The target is the transcription elongation factor GreA/GreB C-terminal domain-containing protein from Flavobacteriaceae.

Target sequence: MKHNELIIEENEFELLKKIINSPQKKTDNVYKQSVRRLENELKSAKILKNEEMPADIVRINSSITVKIEPNLIRDFKIVFPEKSNITQNKLSILSPMALALYGYSVNDEISWQFPSGINKIKILKVQ

Starting nanobody, numbered sequentially along the chain: QVQLQESGGGSVQAGGSLRLSCVASGSIISIYVMDWYRQAPGKQRELVAGIDPLGRASYGDFVKGRFTISRDNAKNTVYLQMDSLKPEDTAVYYCAAVDQAYLGAESYYWGHGTQVTVSS

Modelled complex:
């Protein structure tokens, strides 16, 4: 991980705490692992004002480009739940994929089990 | 949930072309990333191509410009145009619909596959 700790904006910190501490209807293993990761990282998170946030960190309202090996490119935007629109690649922060990528940075690589075997997701761009 | 049916496979000589189609029912494809995978006997499935809801296409390295993925949301269909075919392309080709909100195998809805055989 490019940053050795979670760097998070104050309002997003409060939202993520609510998400992690709320009952969830989803039992997806990716969701559970992501919640557990974020719960641990929030304990020692560095909290910044919005204008101080590094530009390369995945957060709410980020537009993200990822590379999945061998060279599949996927683009999406992480949004608040009420702004979700799958046909426009707008994924809720509550989704397993959004939570799994939250707080990672450009050039971070995350290993995942795909139908073709274990492959990496590389974050190419965050806007 | 979405059901997928591939067609257009068959036998062709090396250097030939085939066009695969994947027709979806039970849901609209405009909400999915649509992928083509292939699997040769004794090997794992490998990603061939993918196309997102906004029409951005990506390809596996072995494709090297020989294949083109496209989608027609009005017909609820995704295509794979396969040109300059090689014997190494011999495999069962599978269409997949991928729910981007998830990662991993649970996000995939699979077709039944169509055989492509390329003779030297």
């Amino acid at each position: 991980m490019k940053h050795n700790e979670l760097i998070i904006e104050e309002n997003e910190f409060e939202l993520l705490k609510k998400i992690i501490n709320s009952p969830q209807k989803k039992t997806d293993n990716v969701y559970k692992q992501s919640v557990r990761r974020l719960e641990n990282e929030l304990k020692s998170a560095k909290i910044l004002k919005n204008e101080e946030m590094p530009a390369d960190i995945v957060r709410i309202n980020s537009s993200i480009t990822v590379k999945i090996e061998p060279n599949l490119i996927r683009d999406f935007k992480i949004v608040f739940p009420e702004k979700s629109n799958i046909t426009q690649n707008k994924l809720s922060i509550l989704s397993p994929m959004a939570l799994a990528l939250y707080g990672y940075s450009v050039n971070d690589e995350i290993s995942w089990q795909f139908p073709s075997g274990i492959n990496k997701i590389k974050i190419l761009k965050v806007q | 949930q979405v059901q997928l049916q591939e067609s257009g496979g068959g036998s062709v000589q090396a250097g030939g072309s085939l066009r695969l189609s994947c027709v979806a029912s039970g849901s609209i494809i405009s909400i999915y990333v649509m992928d083509w995978y292939r699997q040769a006997p004794g090997k794992q499935r490998e990603l061939v191509a993918g196309i997102d809801p906004l029409g951005r296409a990506s390809y596996g390295d072995f494709v090297k410009g020989r294949f083109t993925i496209s989608r027609d949301n009005a017909k609820n269909t995704v295509y794979l145009q396969m040109d300059s075919l090689k014997p190494e392309d011999t495999a069962v080709y599978y269409c997949a619909a991928v729910d981007q909100a998830y990662l991993g195998a649970e996000s995939y809805y699979w077709g039944h596959g169509t055989q492509v055989t390329v003779s030297s």

All structures here are models, and the binding effects estimated from them have not been tested experimentally.

## Candidate 1: V33E and G50L

Together, V33E in CDR1 and G50L in CDR2 are predicted to impair binding. Val33 originally grazes target Arg74, and Gly50 grazes target Leu72. A complementary charge and an added hydrophobic group look plausible here, yet the candidate cannot be placed reliably on the target, leaving the cause unclear. The starting design stays.

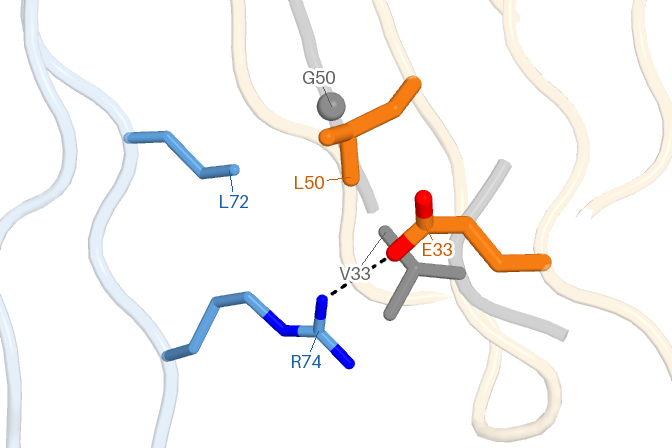
V33E and G50L beside target Leu72 and Arg74, with old side chains gray, new ones orange and target residues blue. In every panel, a dashed line is a polar contact in that particular model; the text follows the consensus of the predictions, so the two can differ.

## Candidate 2: R56K and Y102L

Combining R56K in CDR2 with Y102L in CDR3 gives a better predicted binder. Lys56 preserves the salt bridge to target Asp75, without arginine's additional packing. Leu102 still rests against target Pro96 but gives up tyrosine's contact with target Asp28. A positive charge and a compact hydrophobic group apparently suffice, although the contacts do not explain the gain. Both substitutions are carried forward.

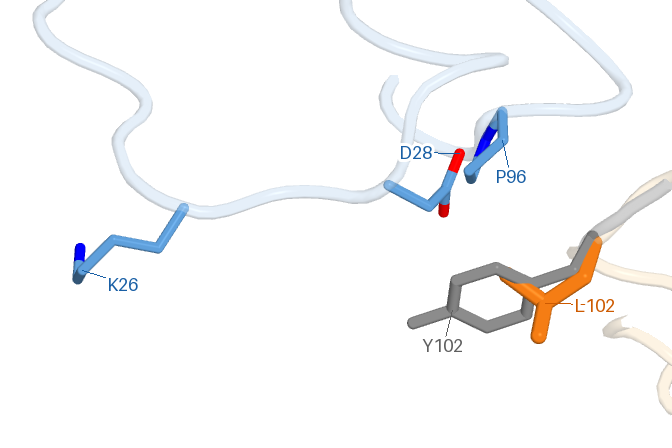
Y102L with target Lys26, Asp28 and Pro96.

## Candidate 3: K56R and G104V

With K56R and the CDR3 substitution G104V, predicted affinity is far lower than for the best design so far. Beforehand, Lys56 pairs with target Asp75 and Gly104 brushes target Gln113; afterward, no dependable binding arrangement emerges. Since the starting design accommodates Arg56, suspicion falls on valine, whose branching may restrict the loop, but its effect is not isolated.

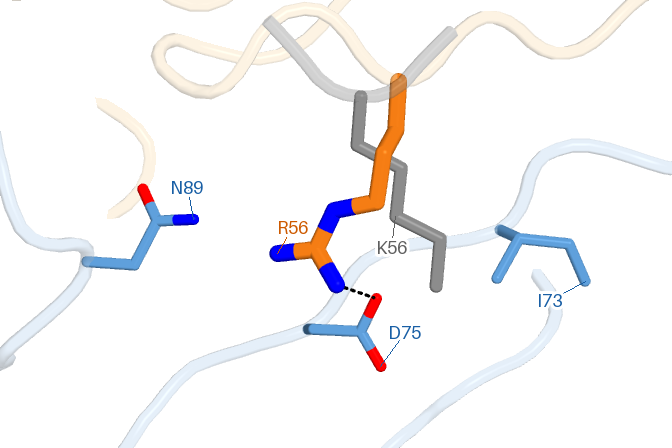
K56R with target Ile73, Asp75 and Asn89.

## Candidate 4: D52S and G104D

D52S and G104D are predicted to destabilize the complex severely. Asp52 in CDR2 normally hydrogen-bonds to target Asn89, which serine may not reach. Aspartate in place of Gly104 could also be repelled by nearby target Asp28. Both explanations are tentative because the new complex cannot be modeled with confidence.

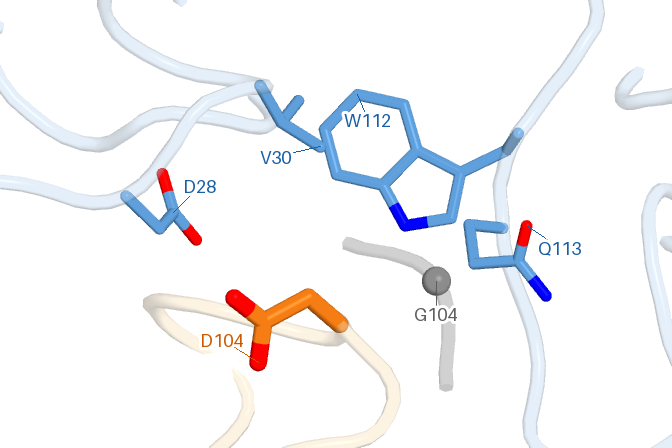
G104D with target Asp28, Val30, Trp112 and Gln113.

## Candidate 5: G50M and K56W

Introducing G50M and K56W makes a much poorer predicted binder. Tryptophan cannot replace the salt bridge from Lys56 to target Asp75, and methionine may crowd the space between Gly50 and target Leu72. The candidate's placement is uncertain, and either substitution could be responsible.

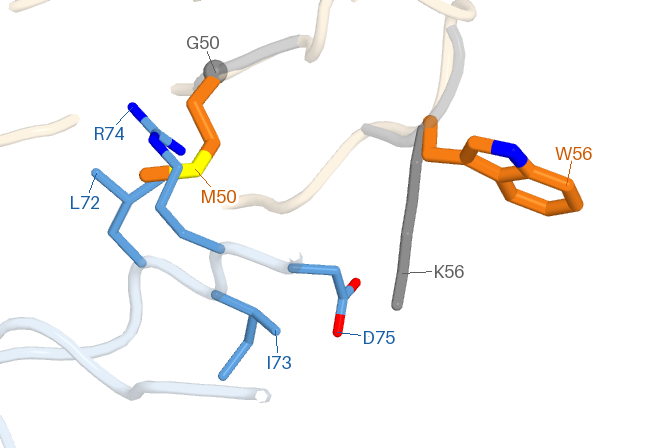
K56W and G50M laid onto the earlier design's pose, with target Leu72, Ile73, Arg74 and Asp75.

## Candidate 6: I31L

I31L in CDR1 leaves predicted affinity essentially unchanged. Both isomers only skim target Ile86 and Thr87, so moving the side-chain branch seems to matter little. The best design so far retains Ile31.

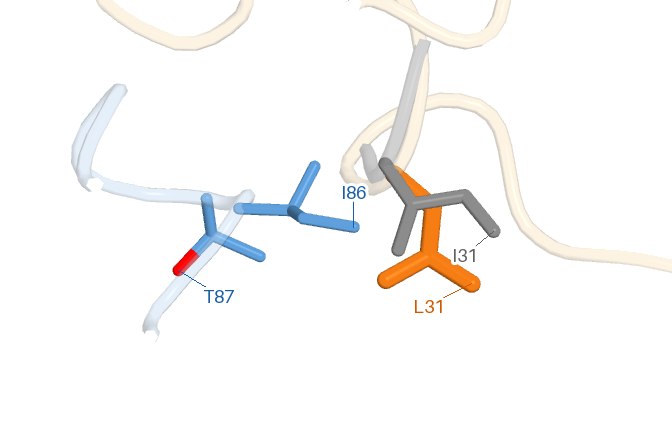
I31L beside target Ile86 and Thr87.

## Candidate 7: L54D

On its own, L54D in CDR2 is predicted to be very harmful. Leu54 lies against target Asn89, whereas the aspartate variant has no reliable bound position. Although asparagine is polar, it can offer a packing surface. Aspartate probably covers that surface less well and is costly to remove from water.

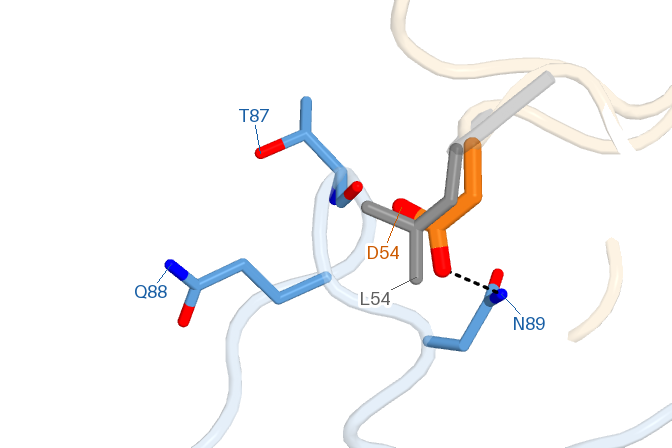
L54D with target Thr87, Gln88 and Asn89.

## Candidate 8: G104Q

G104Q is predicted to be harmless but brings no clear benefit. Where glycine only brushes target Gln113, glutamine hydrogen-bonds to target Asp28 and leans on Trp112. Binder Ile31, Ser58 and Asp61 also gain packing against target Thr87, Ile73 and Asn71, respectively. However, Val33 loses its packing against target Arg74, as does Leu103 against target Val30 and Trp112. These changes appear to cancel, and Gly104 stays.

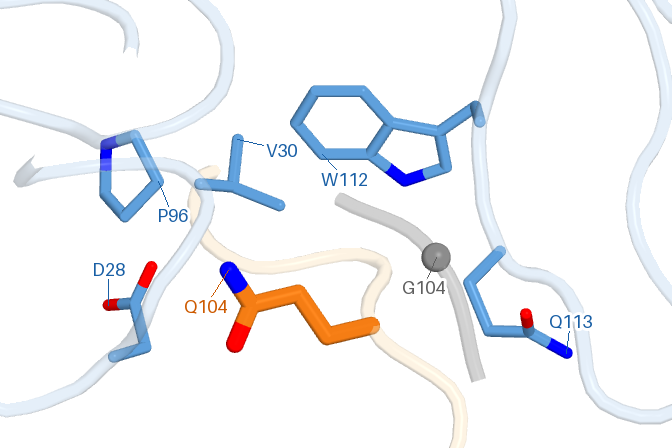
G104Q with target Asp28, Val30, Pro96, Trp112 and Gln113.

## Candidate 9: Y59H and A101P

Pairing Y59H in CDR2 with A101P in CDR3 makes little difference to predicted binding. His59, like tyrosine, has only marginal contact with target Asn71. Pro101, which has no amide hydrogen, loses alanine's backbone hydrogen bond to target Met97 and sits loosely by Ser95, Pro96 and Met97. The contacts do not explain why this loss is tolerated. Neither substitution is kept.

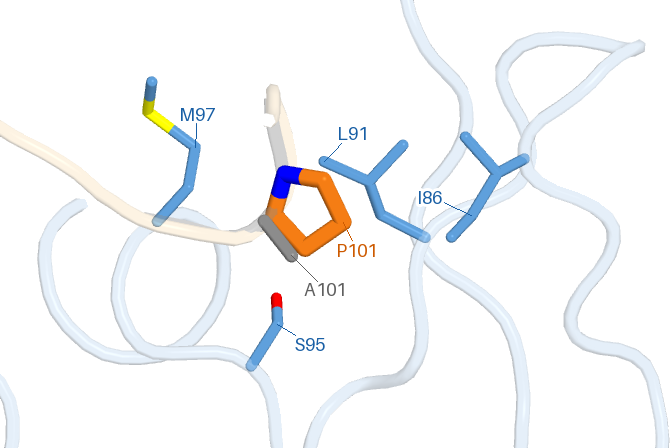
A101P with target Ile86, Leu91, Ser95 and Met97.

## Candidate 10: P53R and S58K

The CDR2 substitutions P53R and S58K are predicted to impair binding greatly. Pro53 ordinarily fits against target Thr87, and Ser58 against target Leu72. Long, charged replacements may be hard to accommodate, and removing proline may loosen the loop, but there is no trustworthy model of the new contacts.

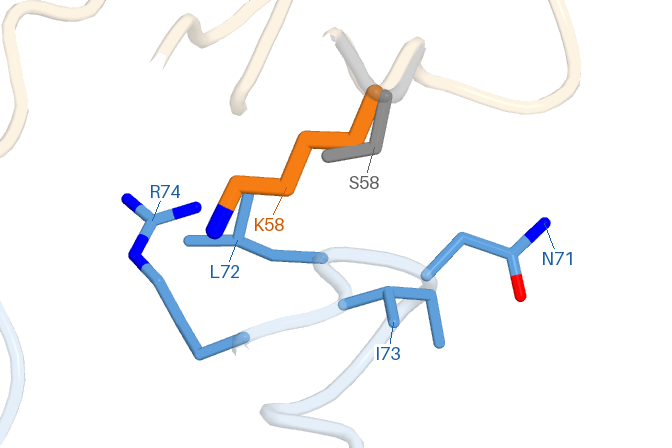
S58K laid onto the earlier design's pose, with target Asn71, Leu72, Ile73 and Arg74.

## Candidate 11: I31G

I31G is predicted to improve binding. Glycine makes only glancing contact with target Ile86 and Thr87, just as isoleucine does, so no new interaction accounts for the gain. Less bulk or greater backbone freedom may help CDR1 settle. Gly31 joins Lys56 and Leu102 in the best design so far.

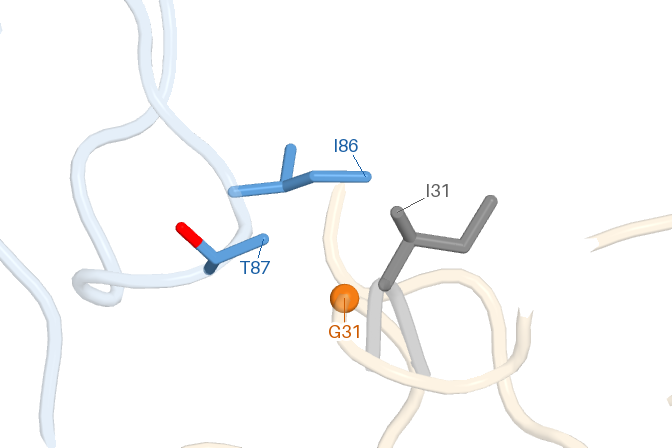
I31G beside target Ile86 and Thr87.

## Candidate 12: P53L and S58G

Predicted affinity is much lower with P53L and S58G. Leu53 maintains the packing against target Thr87, but Gly58 only skims target Asn71 and Leu72, giving up serine's closer fit to Leu72. Although Lys56 gains contact with target Ile73, target Asn89 loses both its hydrogen bond to binder Asp52 and its packing against Leu54. This suggests that CDR2 works as a unit whose shape positions several side chains.

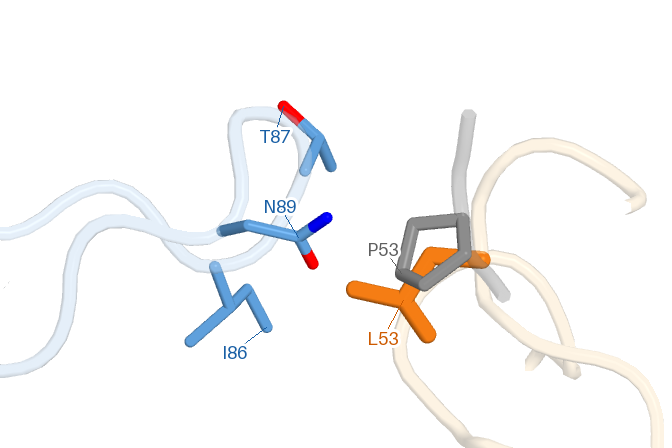
P53L with target Ile86, Thr87 and Asn89.

## Candidate 13: G104R

G104R yields a poorer predicted binder. Arginine brushes target Gln113, as glycine does, and approaches target Asp28 without forming a salt bridge. Neighboring Leu103 gains a backbone hydrogen bond to target Trp112 but loses packing against Val30 and Ile121. As with glutamine, a larger residue at 104 seems to disturb Leu103, here without enough compensation.

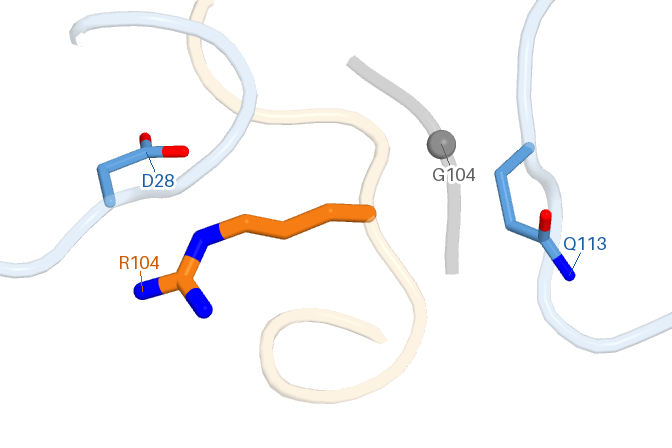
G104R beside target Asp28 and Gln113.

## Candidate 14: G31F and V98S

G31F together with V98S in CDR3 is predicted to be strongly harmful. Phe31 turns glycine's faint contact with target Ile86 and Thr87 into close packing, while Ser98 loses valine's light touch on target Arg74. The aromatic ring may strain CDR1, or serine may support CDR3 less well; the two effects cannot be separated. Neither substitution is retained.

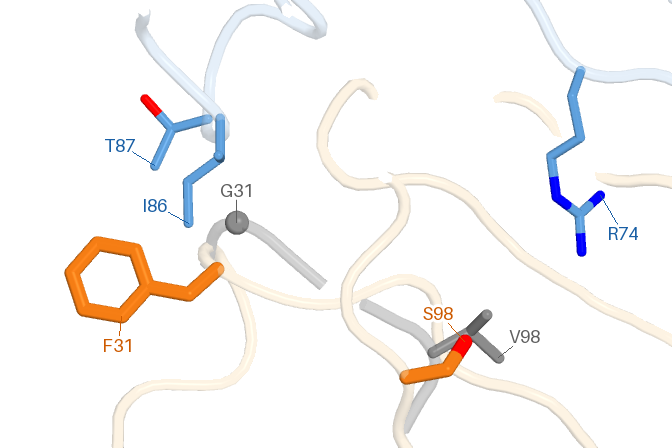
G31F and V98S with target Arg74, Ile86 and Thr87.

## Candidate 15: D99L and A105E

In CDR3, D99L and A105E are predicted to stabilize the complex. Asp99 has no lasting target contact, whereas Leu99 just reaches target Ile86. Glu105 preserves alanine's backbone hydrogen bond to target Gln113 and adds packing along Gln113, Phe114 and Pro115, plausibly through its methylene groups. Binder Gln100 also gains contact with target Phe76. Broader packing may explain the gain, though neither substitution can be credited alone. Both are kept.

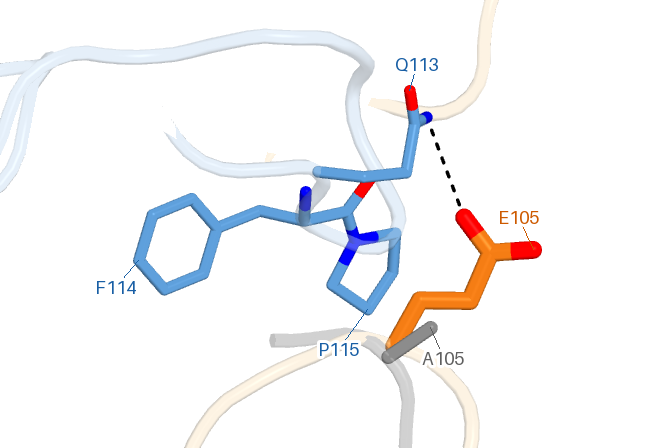
A105E with target Gln113, Phe114 and Pro115.

## The resulting design

Candidate 15 is the best design overall, carrying I31G, R56K, D99L, Y102L and A105E. It is a far better predicted binder than the starting nanobody, with moderate confidence in its modeled interface.

Final sequence: QVQLQESGGGSVQAGGSLRLSCVASGSIISGYVMDWYRQAPGKQRELVAGIDPLGKASYGDFVKGRFTISRDNAKNTVYLQMDSLKPEDTAVYYCAAVLQALLGEESYYWGHGTQVTVSS

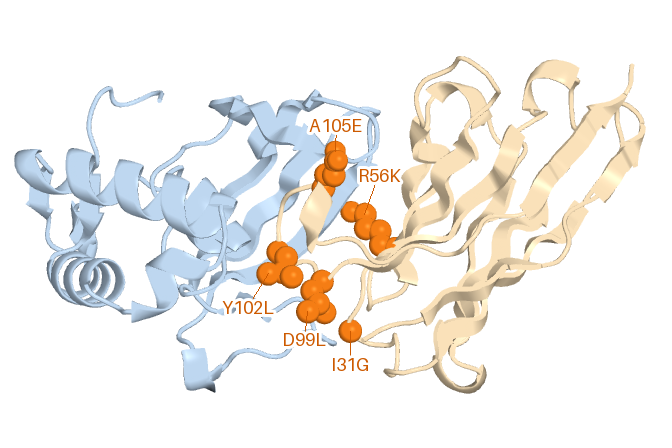
The whole final complex, with the target pale blue, the binder pale orange and side chains that differ from the start as orange spheres.

## What this target wants from a binder

The predictions favor a CDR3 that covers the target's hydrophobic surfaces. Leu103 nestles among target Val30, Met97, Trp112, Phe114 and Ile121, while Leu102 meets target Pro96. Gln100 lies along target Arg74, Phe76 and Leu91 and hydrogen-bonds to Asn89. Glu105 combines a backbone hydrogen bond with side-chain packing, joining binder aromatics Tyr37, Tyr108 and Trp110 around target Pro115.

Elsewhere, the favored designs match charge and shape. Acidic Asp35 faces target Arg74, and basic Lys56 faces target Asp75. Small Ser58 and hydrophobic Leu47 meet target Leu72. Hydrogen-bonding Asp52, rigid Pro53 and hydrophobic Leu54 hold the target loop from Thr87 to Asn89.

Glycine is the preferred residue among those tried at binder position 31, and nothing tried surpasses it at 104. The predictions argue directly against aspartate at 54 and arginine at 104. Less certainly, because the substitutions come in pairs, they discourage enlarging Gly50, removing the charge at 56, or replacing Asp52, Pro53 or Ser58. An added contact is best judged together with the neighboring contacts it disturbs.